The target was an anti-sigma factor antagonist from Eubacteriales.

Target sequence: MLDINMKENGKELTVELKGELNVGTSPELEQALKGKLEEVDKLIFDLSGLEYISSAGLRVLLFSHQTVSKNGTMIIRNLTDEVKDIFEVTGFSDAMNIE

Starting nanobody, numbered sequentially along the chain: QVQLQESGGGLVQAGGSLRLSCAASGGISSFNVLAWFRQAPGKAREFAAGIDLVIGLSDYEDSVKGRFTISRDNAKNTMYLQMNSLKPEDTAVYYCAAKTGLVLFSPWAPENLDYWGKGTQVTVSS

This is the structural model for those sequences.
């Protein structure tokens, strides 16, 4: 189960995720982001409600980072303990801008 | 040319275990992802488990998580699926699959996988 809440403010996009970003739900986030990343200066993922992330989920974040970083900045906020551990073992802690 | 060959299927009672093997041949060393899919009678082929060799994690479909474990022996270029606590609904033909090129996202969508084995039957009796 994944809840996606998106807020647009000019060229800033905030994406709040609640639940799990897993094999079954990663396509939902992928679809929600379709066509939105190329025009933003700042992309914020608020992961305070995210309990789990799979490899499929990490690829969505990686693609988002690669896309936005051409002309802007991606920030990840409020990692839960479980997701933080996954970020550490995969190297995302060092690759991503985490607040 | 990559060729994938599954083995280890068979008949097992509910609650039992099986281990499937997928041997890769043809000299390909640069896999991006490796996966097991399954197809039950009358249903579409669905993802069961996979190893993302770029990210370095394994993913599982929710219905098998905690019961199935995917692994790989790098030296033998062989992937395994350990299936424990088997249920009749796990009855299916199991396919191994792989991709050598870049996968941006949706790594477990079957249309993004280039190489497929011929499948091995797993039947779980009640």
């Amino acid at each position: 189960m994944l809840d996606i809440n998106m807020k647009e403010n000019g060229k800033e996009l905030t994406v709040e995720l609640k639940g799990e970003l897993n094999v079954g739900t990663s396509p939902e986030l992928e679809q929600a982001l379709k066509g939105k990343l190329e025009e933003v200066d700042k992309l914020i993922f608020d992961l305070s409600g995210l309990e789990y992330i799979s490899s499929a989920g990490l690829r969505v974040l990686l693609f988002s980072h690669q896309t936005v970083s051409k002309n802007g900045t991606m920030i990840i906020r409020n990692l839960t303990d479980e997701v933080k551990d996954i970020f550490e073992v995969t190297g995302f802690s060092d690759a991503m801008n985490i607040e | 040319q990559v060729q994938l060959q599954e083995s280890g299927g068979g008949l097992v009672q509910a609650g039992g275990s099986l281990r499937l093997s997928c041997a890769a041949s043809g000299g390909i060393s640069s896999f991006n992802v490796l996966a097991w899919f399954r197809q039950a009678p009358g249903k579409a082929r669905e993802f069961a488990a996979g190893i993302d060799l770029v990210i370095g994690l394994s993913d599982y479909e929710d219905s098998v998580k905690g019961r199935f474990t995917i692994s790989r022996d790098n030296a033998k270029n062989t992937m395994y699926l350990q299936m424990n606590s088997l249920k009749p609904e796990d009855t299916a033909v199991y396919y191994c699959a792989a991709k050598t090129g870049l996968v941006l996202f949706s790594p477990w969508a079957p249309e993004n996988l280039d190489y497929w084995g011929k499948g091995t039957q797993v039947t779980v009796s009640s």

All structures and effects on binding described here were computed, and none was measured.

## Step 1: Position 108

Isoleucine in place of Trp108, in the binder's CDR3, was computed to be highly unfavorable. The tryptophan had rested against target Val23, and without it the complex could not be modelled reliably. A broad indole ring probably covered this hydrophobic spot in a way that a smaller, branched side chain could not. The starting design remained the parent sequence, the one on which each next mutation was made.

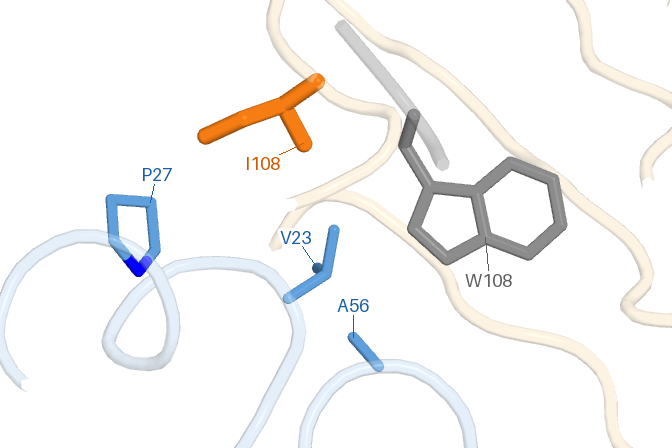
Isoleucine (orange) in place of Trp108 (gray), with target Val23, Pro27 and Ala56 in blue. Dashes in these pictures mark polar contacts in a single prediction; the discussion ignores those that don't recur across predictions.

## Step 2: Position 102

The calculation favored aspartate in place of Leu102, in CDR3, and the mutation entered the parent sequence. Neither side chain touched the target consistently, so the contacts did not explain the gain. If this position faces water, a charged group may simply suit it better than a hydrocarbon.

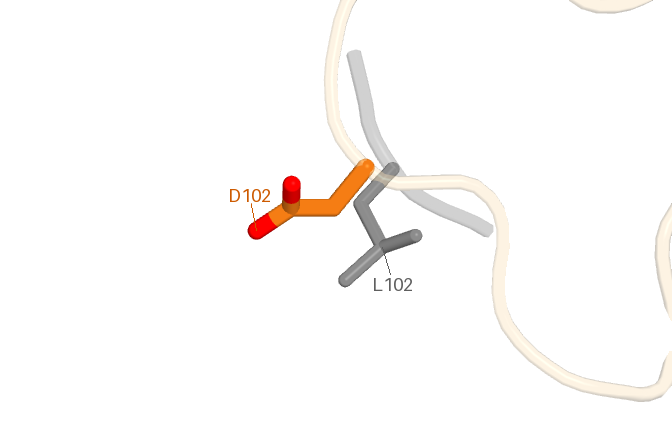
Aspartate in place of Leu102, with no target residue near enough to be drawn.

## Step 3: Position 52

Valine in place of Asp52, in CDR2, was far inferior by the score and was discarded. The aspartate had formed a salt bridge with target Arg59 and a hydrogen bond with target Ser55. Valine's side chain can do neither, which probably explains why the variant had no dependable placement on the target.

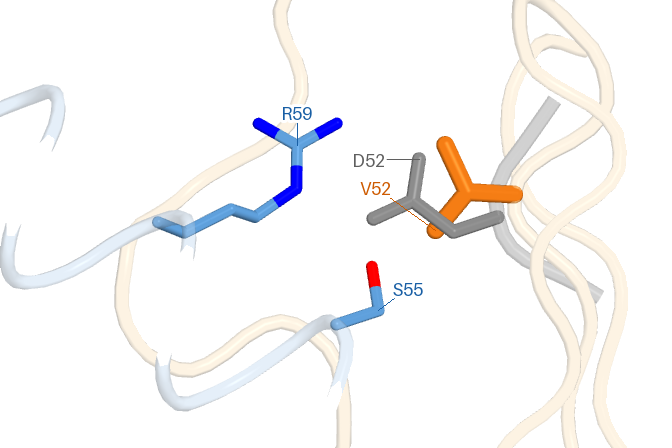
Valine in place of Asp52, laid onto the parent's pose beside target Ser55 and Arg59.

## Step 4: Position 100

With serine in place of Thr100, in CDR3, the calculation showed no real preference, and threonine stayed. Neither residue made a lasting contact with the target. The mutation kept the hydroxyl and removed only a methyl group, which apparently mattered little here.

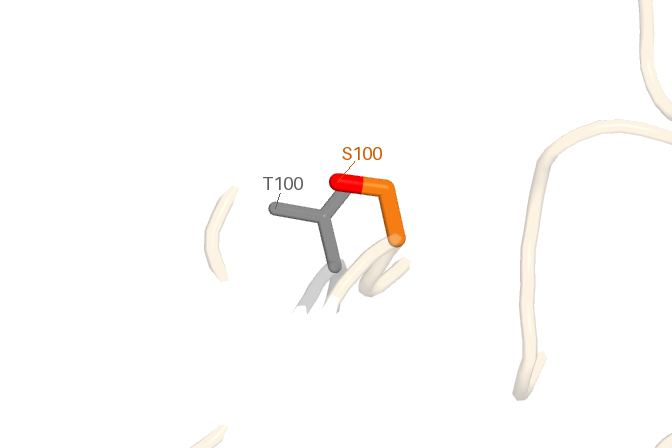
Serine in place of Thr100, with no target residue within drawing range.

## Step 5: Positions 57 and 103

Isoleucine in place of Leu57, combined with tryptophan in place of Val103, was strongly disfavored by the calculation and was not kept. In CDR2, Leu57 had lain against target Ser55 and Thr90. In CDR3, Val103 had touched target Arg59 and hydrogen-bonded to it through the backbone. The variant's binding mode was uncertain. Altered branching at 57 or added bulk at 103 could have been responsible.

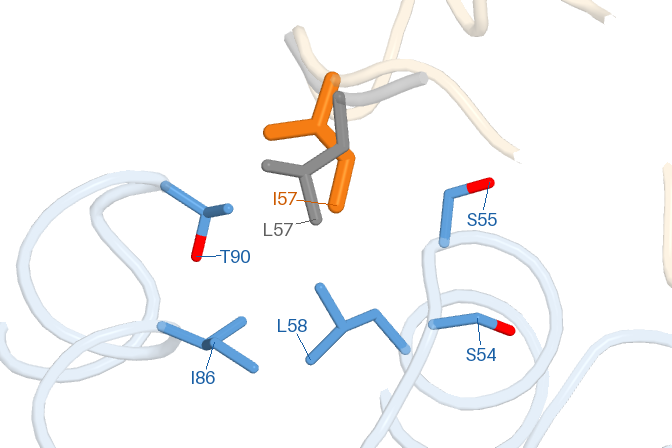
Isoleucine in place of Leu57, near target Ser55, Leu58 and Thr90.

## Step 6: Position 105

Leucine in place of Phe105, in CDR3, was computed to be favorable and was carried forward. In the parent, the ring had met target Glu30, Arg59 and Phe63. Leucine kept these neighbors and also reached target Val60. A smaller, more flexible hydrophobic side chain may have fitted this helical surface more closely than a flat ring.

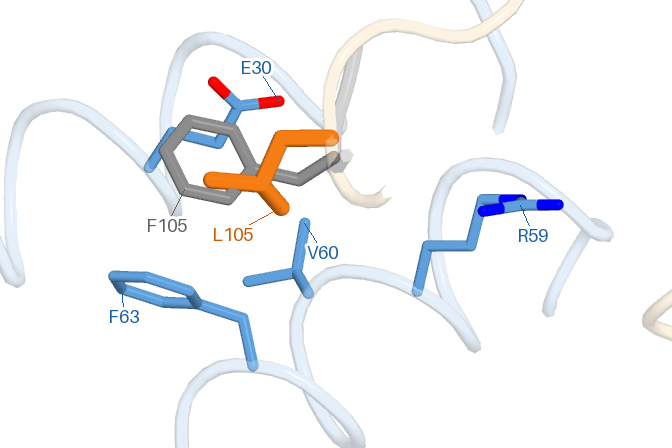
Leucine in place of Phe105, among target Glu30, Arg59, Val60 and Phe63.

## Step 7: Positions 58 and 104

Lysine in place of Ser58, together with phenylalanine in place of Leu104, proved much inferior by the score, and both were dropped. Position 58, in CDR2, had no persistent target contact either way. Phe104, in CDR3, kept the backbone hydrogen bond to target Arg59 but lost leucine's contact with target Phe63.

Binder Asn32 gained a hydrogen bond to that arginine, while binder Val103 lost its own and binder Pro107 left target Ala56. CDR3 appeared to have shifted, though neither mutation could be singled out.

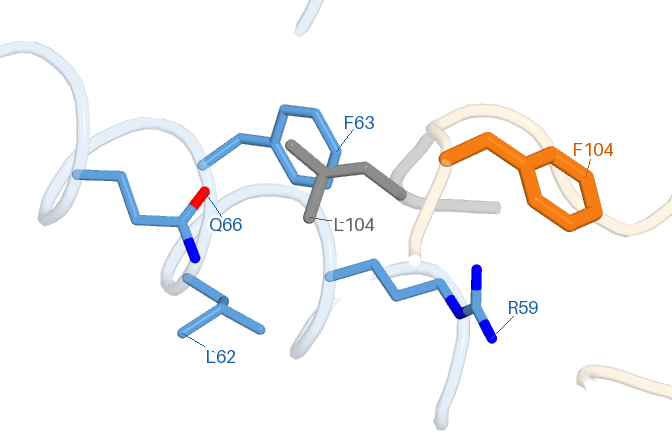
Phenylalanine in place of Leu104, near target Arg59, Leu62, Phe63 and Gln66.

## Step 8: Position 99

Threonine in place of Lys99, in CDR3, was computed to be about neutral, so lysine was retained. Neither residue engaged the target steadily, and the positive charge seemed dispensable. Binder Asp59 picked up a further hydrogen bond to target Ser55, without a discernible benefit.

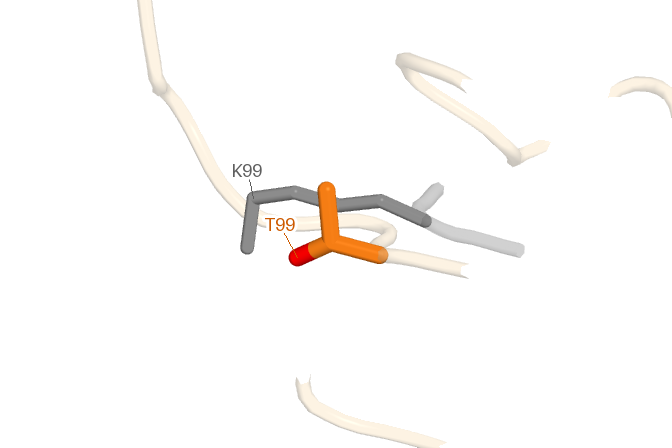
Threonine in place of Lys99, with no target residue close enough to show.

## Step 9: Position 55

By the score, leucine in place of Ile55 was on a par with the parent sequence, which stayed unchanged. This CDR2 isoleucine had nestled among target Ser55, Leu58, Arg59, Thr90 and Phe92, whereas leucine kept only Leu58. The lost contacts thus did not foretell the outcome. Perhaps a hydrophobic group of the same size beside target Leu58 was enough.

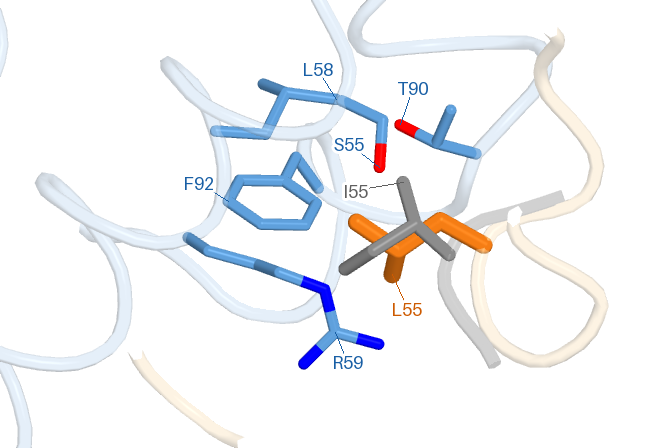
Leucine in place of Ile55, with target Ser55, Leu58, Arg59, Thr90 and Phe92.

## Step 10: Positions 55 and 105

The calculation heavily disfavored threonine in place of Ile55 paired with isoleucine in place of Leu105, and neither was adopted. Binder Thr55 hydrogen-bonded to target Ser55 and still touched Leu58, but lost Arg59, Thr90 and Phe92. Binder Ile105 kept target Glu30, Val60 and Phe63 but lost Arg59, which gained contacts with binder Asn32 and Val54.

Step 9 had tolerated similar losses at 55, so threonine's smaller size and polarity, or the new branching at 105, seemed likelier causes.

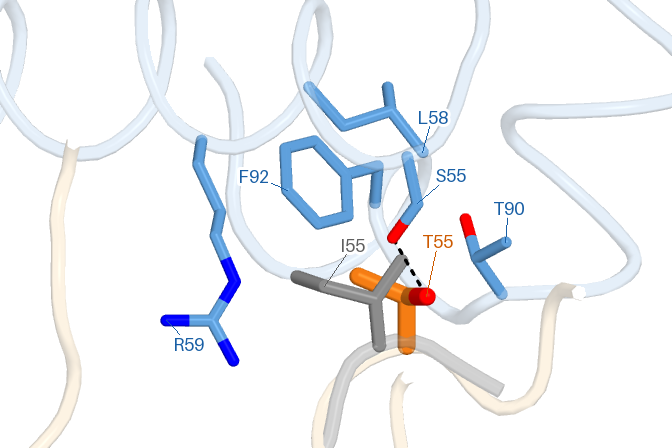
Threonine in place of Ile55, with target Ser55, Leu58, Arg59, Thr90 and Phe92.

## Step 11: Position 106

Threonine in place of Ser106, in CDR3, was computed to be unfavorable, and serine remained. Serine had hydrogen-bonded to target Glu30, whereas threonine only grazed Glu30 and Ala56. Binder Pro107 also lost its contact with target Ala56. The extra methyl group probably crowded the loop and turned the hydroxyl away from its partner.

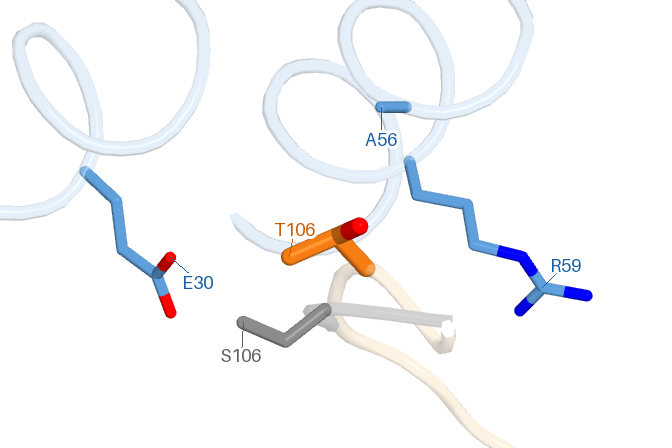
Threonine in place of Ser106, near target Glu30, Ala56 and Arg59.

## Step 12: Positions 57 and 104

Aspartate in place of Leu57, with tyrosine in place of Leu104, was inferior by the score, and by a wide margin. The pair was rejected. Leu57 had covered target Ser55 and Thr90, and Leu104 had met target Arg59 and Phe63, but the variant gave no trustworthy complex. A charge at a packing position or a bulky ring in CDR3 could each have been costly.

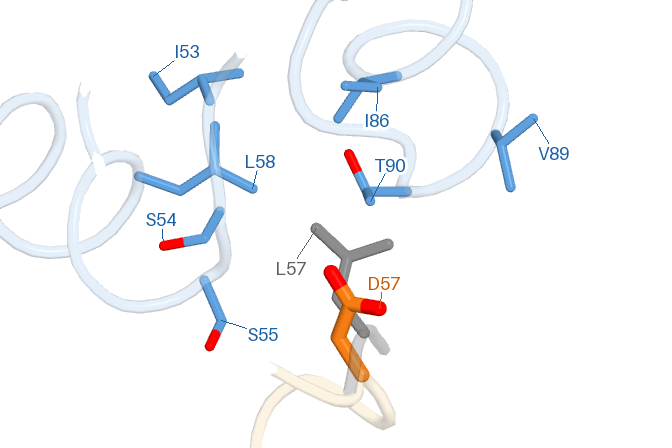
Aspartate in place of Leu57, near target Ser55, Leu58, Ile86 and Thr90.

## Step 13: Positions 57 and 104

Phenylalanine in place of Leu57 and aspartate in place of Leu104 were together computed to be very unfavorable, so both leucines stayed. Their contacts could not be followed, because the binder's placement was again uncertain. The ring may have been too large beside target Ser55 and Thr90, or the carboxylate ill suited to target Phe63.

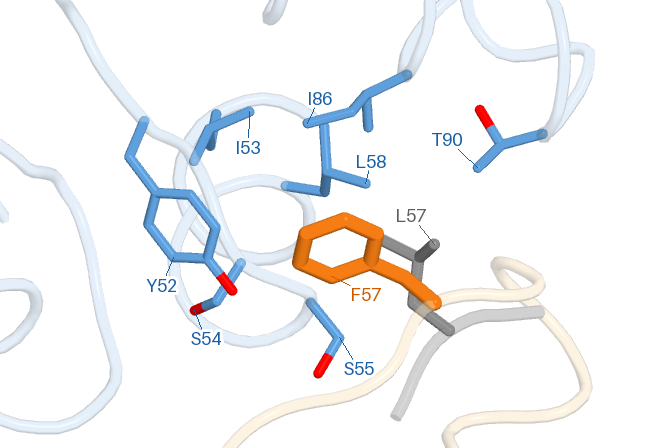
Phenylalanine in place of Leu57, near target Ser55, Leu58, Ile86 and Thr90.

## Step 14: Positions 55 and 104

Valine in place of Ile55, alongside tryptophan in place of Leu104, was sharply disfavored by the calculation and set aside. Binder Val55 retained target Ser55, Leu58 and Thr90 but no longer reached Arg59 or Phe92. Binder Trp104 kept the backbone bond to target Arg59 and exchanged Phe63 for Leu62 and Gln66. Binder Asn32 again gained a hydrogen bond to the arginine. Too little volume at 55, too much at 104, or both might explain the result.

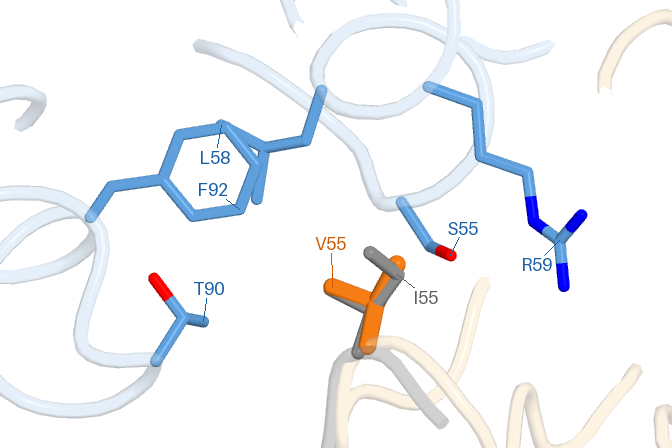
Valine in place of Ile55, with target Ser55, Leu58, Arg59, Thr90 and Phe92.

## Step 15: Position 59

Asparagine in place of the binder's Asp59, in CDR2, was computed to be severely unfavorable and was not retained. The aspartate had touched target Val23, Ser54 and Ser55 and hydrogen-bonded to the backbone of Ser55 and Ala56. With asparagine, no reliable complex emerged.

These target residues begin a helix, where exposed backbone NH groups welcome a negative charge. Asparagine has nearly the same shape but is neutral and replaces an acceptor with a donor, so the carboxylate itself probably mattered.

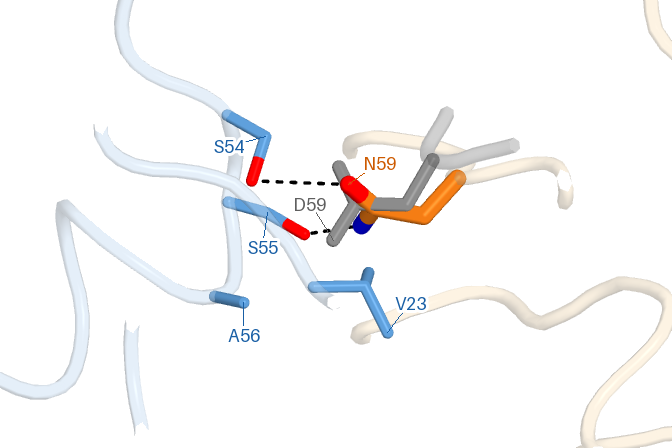
Asparagine in place of Asp59, beside target Val23, Ser54, Ser55 and Ala56.

## Step 16: Position 59

Isoleucine in place of Asp59 was also far inferior by the score, leaving the parent sequence as it was. The binder could not be positioned with any certainty. Isoleucine might suit target Val23, but it offers no acceptor to the backbone of target Ser55 and Ala56, consistent with a need for the carboxylate.

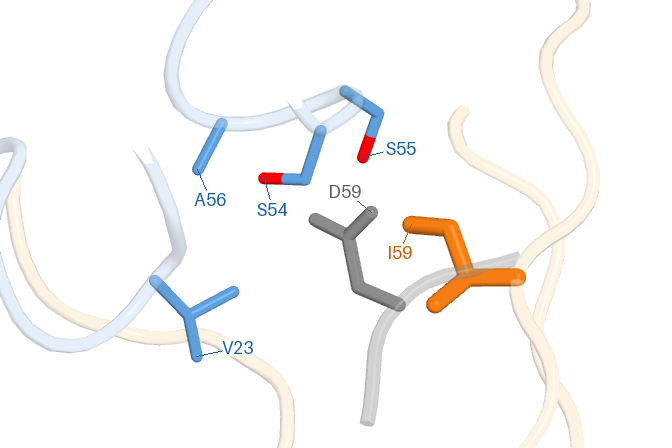
Isoleucine in place of Asp59, beside target Val23, Ser54, Ser55 and Ala56.

## Step 17: Positions 105 and 106

Isoleucine in place of Leu105, plus tryptophan in place of Ser106, was greatly disfavored by the calculation and went no further. Ile105 kept target Phe63 and made a backbone hydrogen bond to Arg59, but left Glu30 and Val60. Trp106 lacked serine's bond to target Glu30 and lay against Ser26, Pro27 and Ala56 instead.

Binder Val103 lost its bond to target Arg59, and binder Pro107 parted from target Ala56. Step 11 suggested that the large ring displaced the loop, although isoleucine may have contributed.

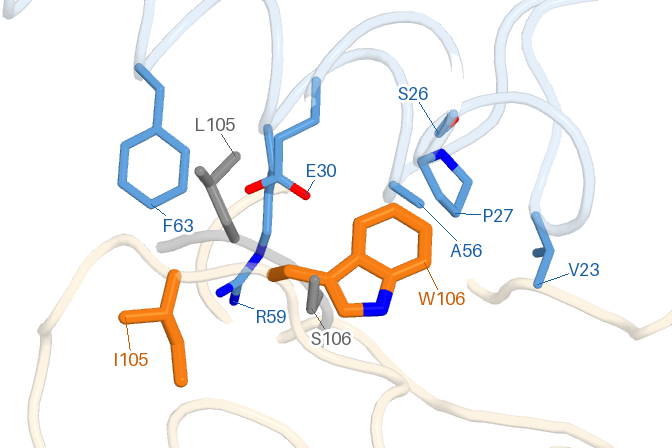
Isoleucine in place of Leu105 and tryptophan in place of Ser106, near target Pro27, Glu30, Ala56, Arg59 and Phe63.

## Step 18: Positions 33 and 58

Leucine in place of Val33, in CDR1, with asparagine in place of Ser58, in CDR2, was superior by the score. Both joined the parent sequence. Neither original residue had a steady target contact. Now Leu33 brushed target Arg59, Asn58 lightly met target Tyr52, and binder Asp59 added a hydrogen bond to target Ser55.

That bond had appeared without benefit in step 8, so the contacts explained little, and neither mutation could be credited alone.

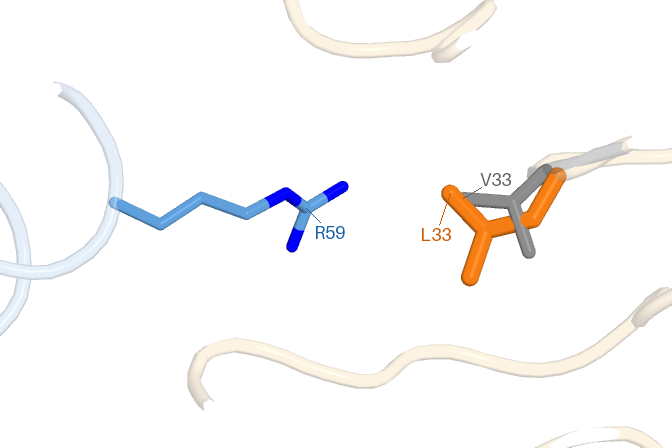
Leucine in place of Val33, near target Arg59.

## Step 19: Position 104

The calculation was essentially indifferent to glutamine in place of Leu104, and leucine was kept. Glutamine preserved the backbone bond to target Arg59 and the contact with Phe63, while trading contact with Leu62 for a hydrogen bond to Gln66. Binder Ile55 lost touch with target Thr90. These changes may have balanced out, suggesting that position 104 could accept a flexible polar side chain.

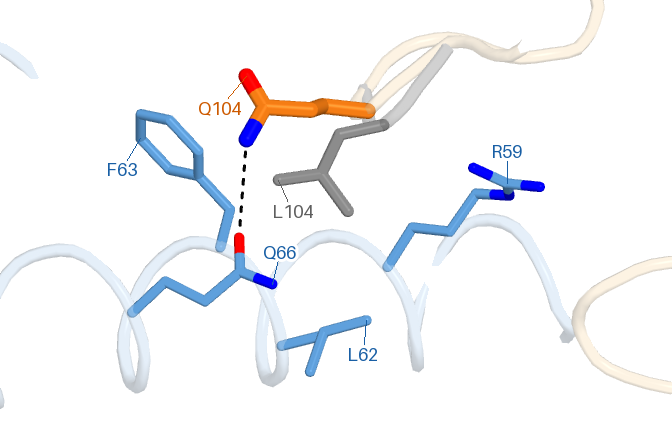
Glutamine in place of Leu104, near target Arg59, Leu62, Phe63 and Gln66.

## What the predictions favored

The best design came from step 18 and was far superior to the start by the score, with a confidently modelled interface. It carried Leu33, Asn58, Asp102 and Leu105.

Final sequence: QVQLQESGGGLVQAGGSLRLSCAASGGISSFNLLAWFRQAPGKAREFAAGIDLVIGLNDYEDSVKGRFTISRDNAKNTMYLQMNSLKPEDTAVYYCAAKTGDVLLSPWAPENLDYWGKGTQVTVSS

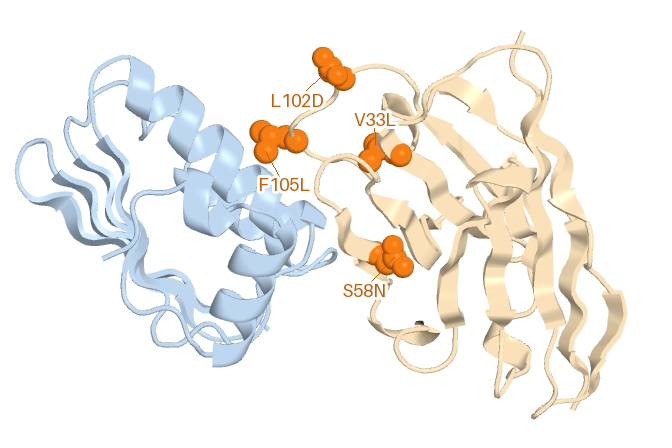
The final complex, with the target pale blue, the binder pale orange and the mutated side chains as orange spheres.

The predictions favored binder carboxylates at 52, facing target Ser55 and Arg59, and at 59, facing the backbone of target Ser55 and Ala56. They also favored a small hydroxyl at 106 for target Glu30 and tryptophan at 108 over target Val23, which framework Phe47 also touched. The backbone at 103 and 104 held target Arg59, and Pro107 sat against target Ala56.

Medium-sized aliphatic side chains suited the remaining packing: isoleucine or leucine at 55 near target Leu58, and leucine at 105 against target Val60 and Phe63. Position 104 took leucine or glutamine. Leucine at 57 was the safest choice, although its replacements were never tested alone. Outside the main contacts, aspartate was preferred to leucine at 102.

The predictions argued against neutralizing Asp52 or Asp59, enlarging Ser106 or shrinking Trp108. Aromatic residues at 103 or 104, smaller residues at 55 and isoleucine at 105 were also suspect, but only on the evidence of paired mutations.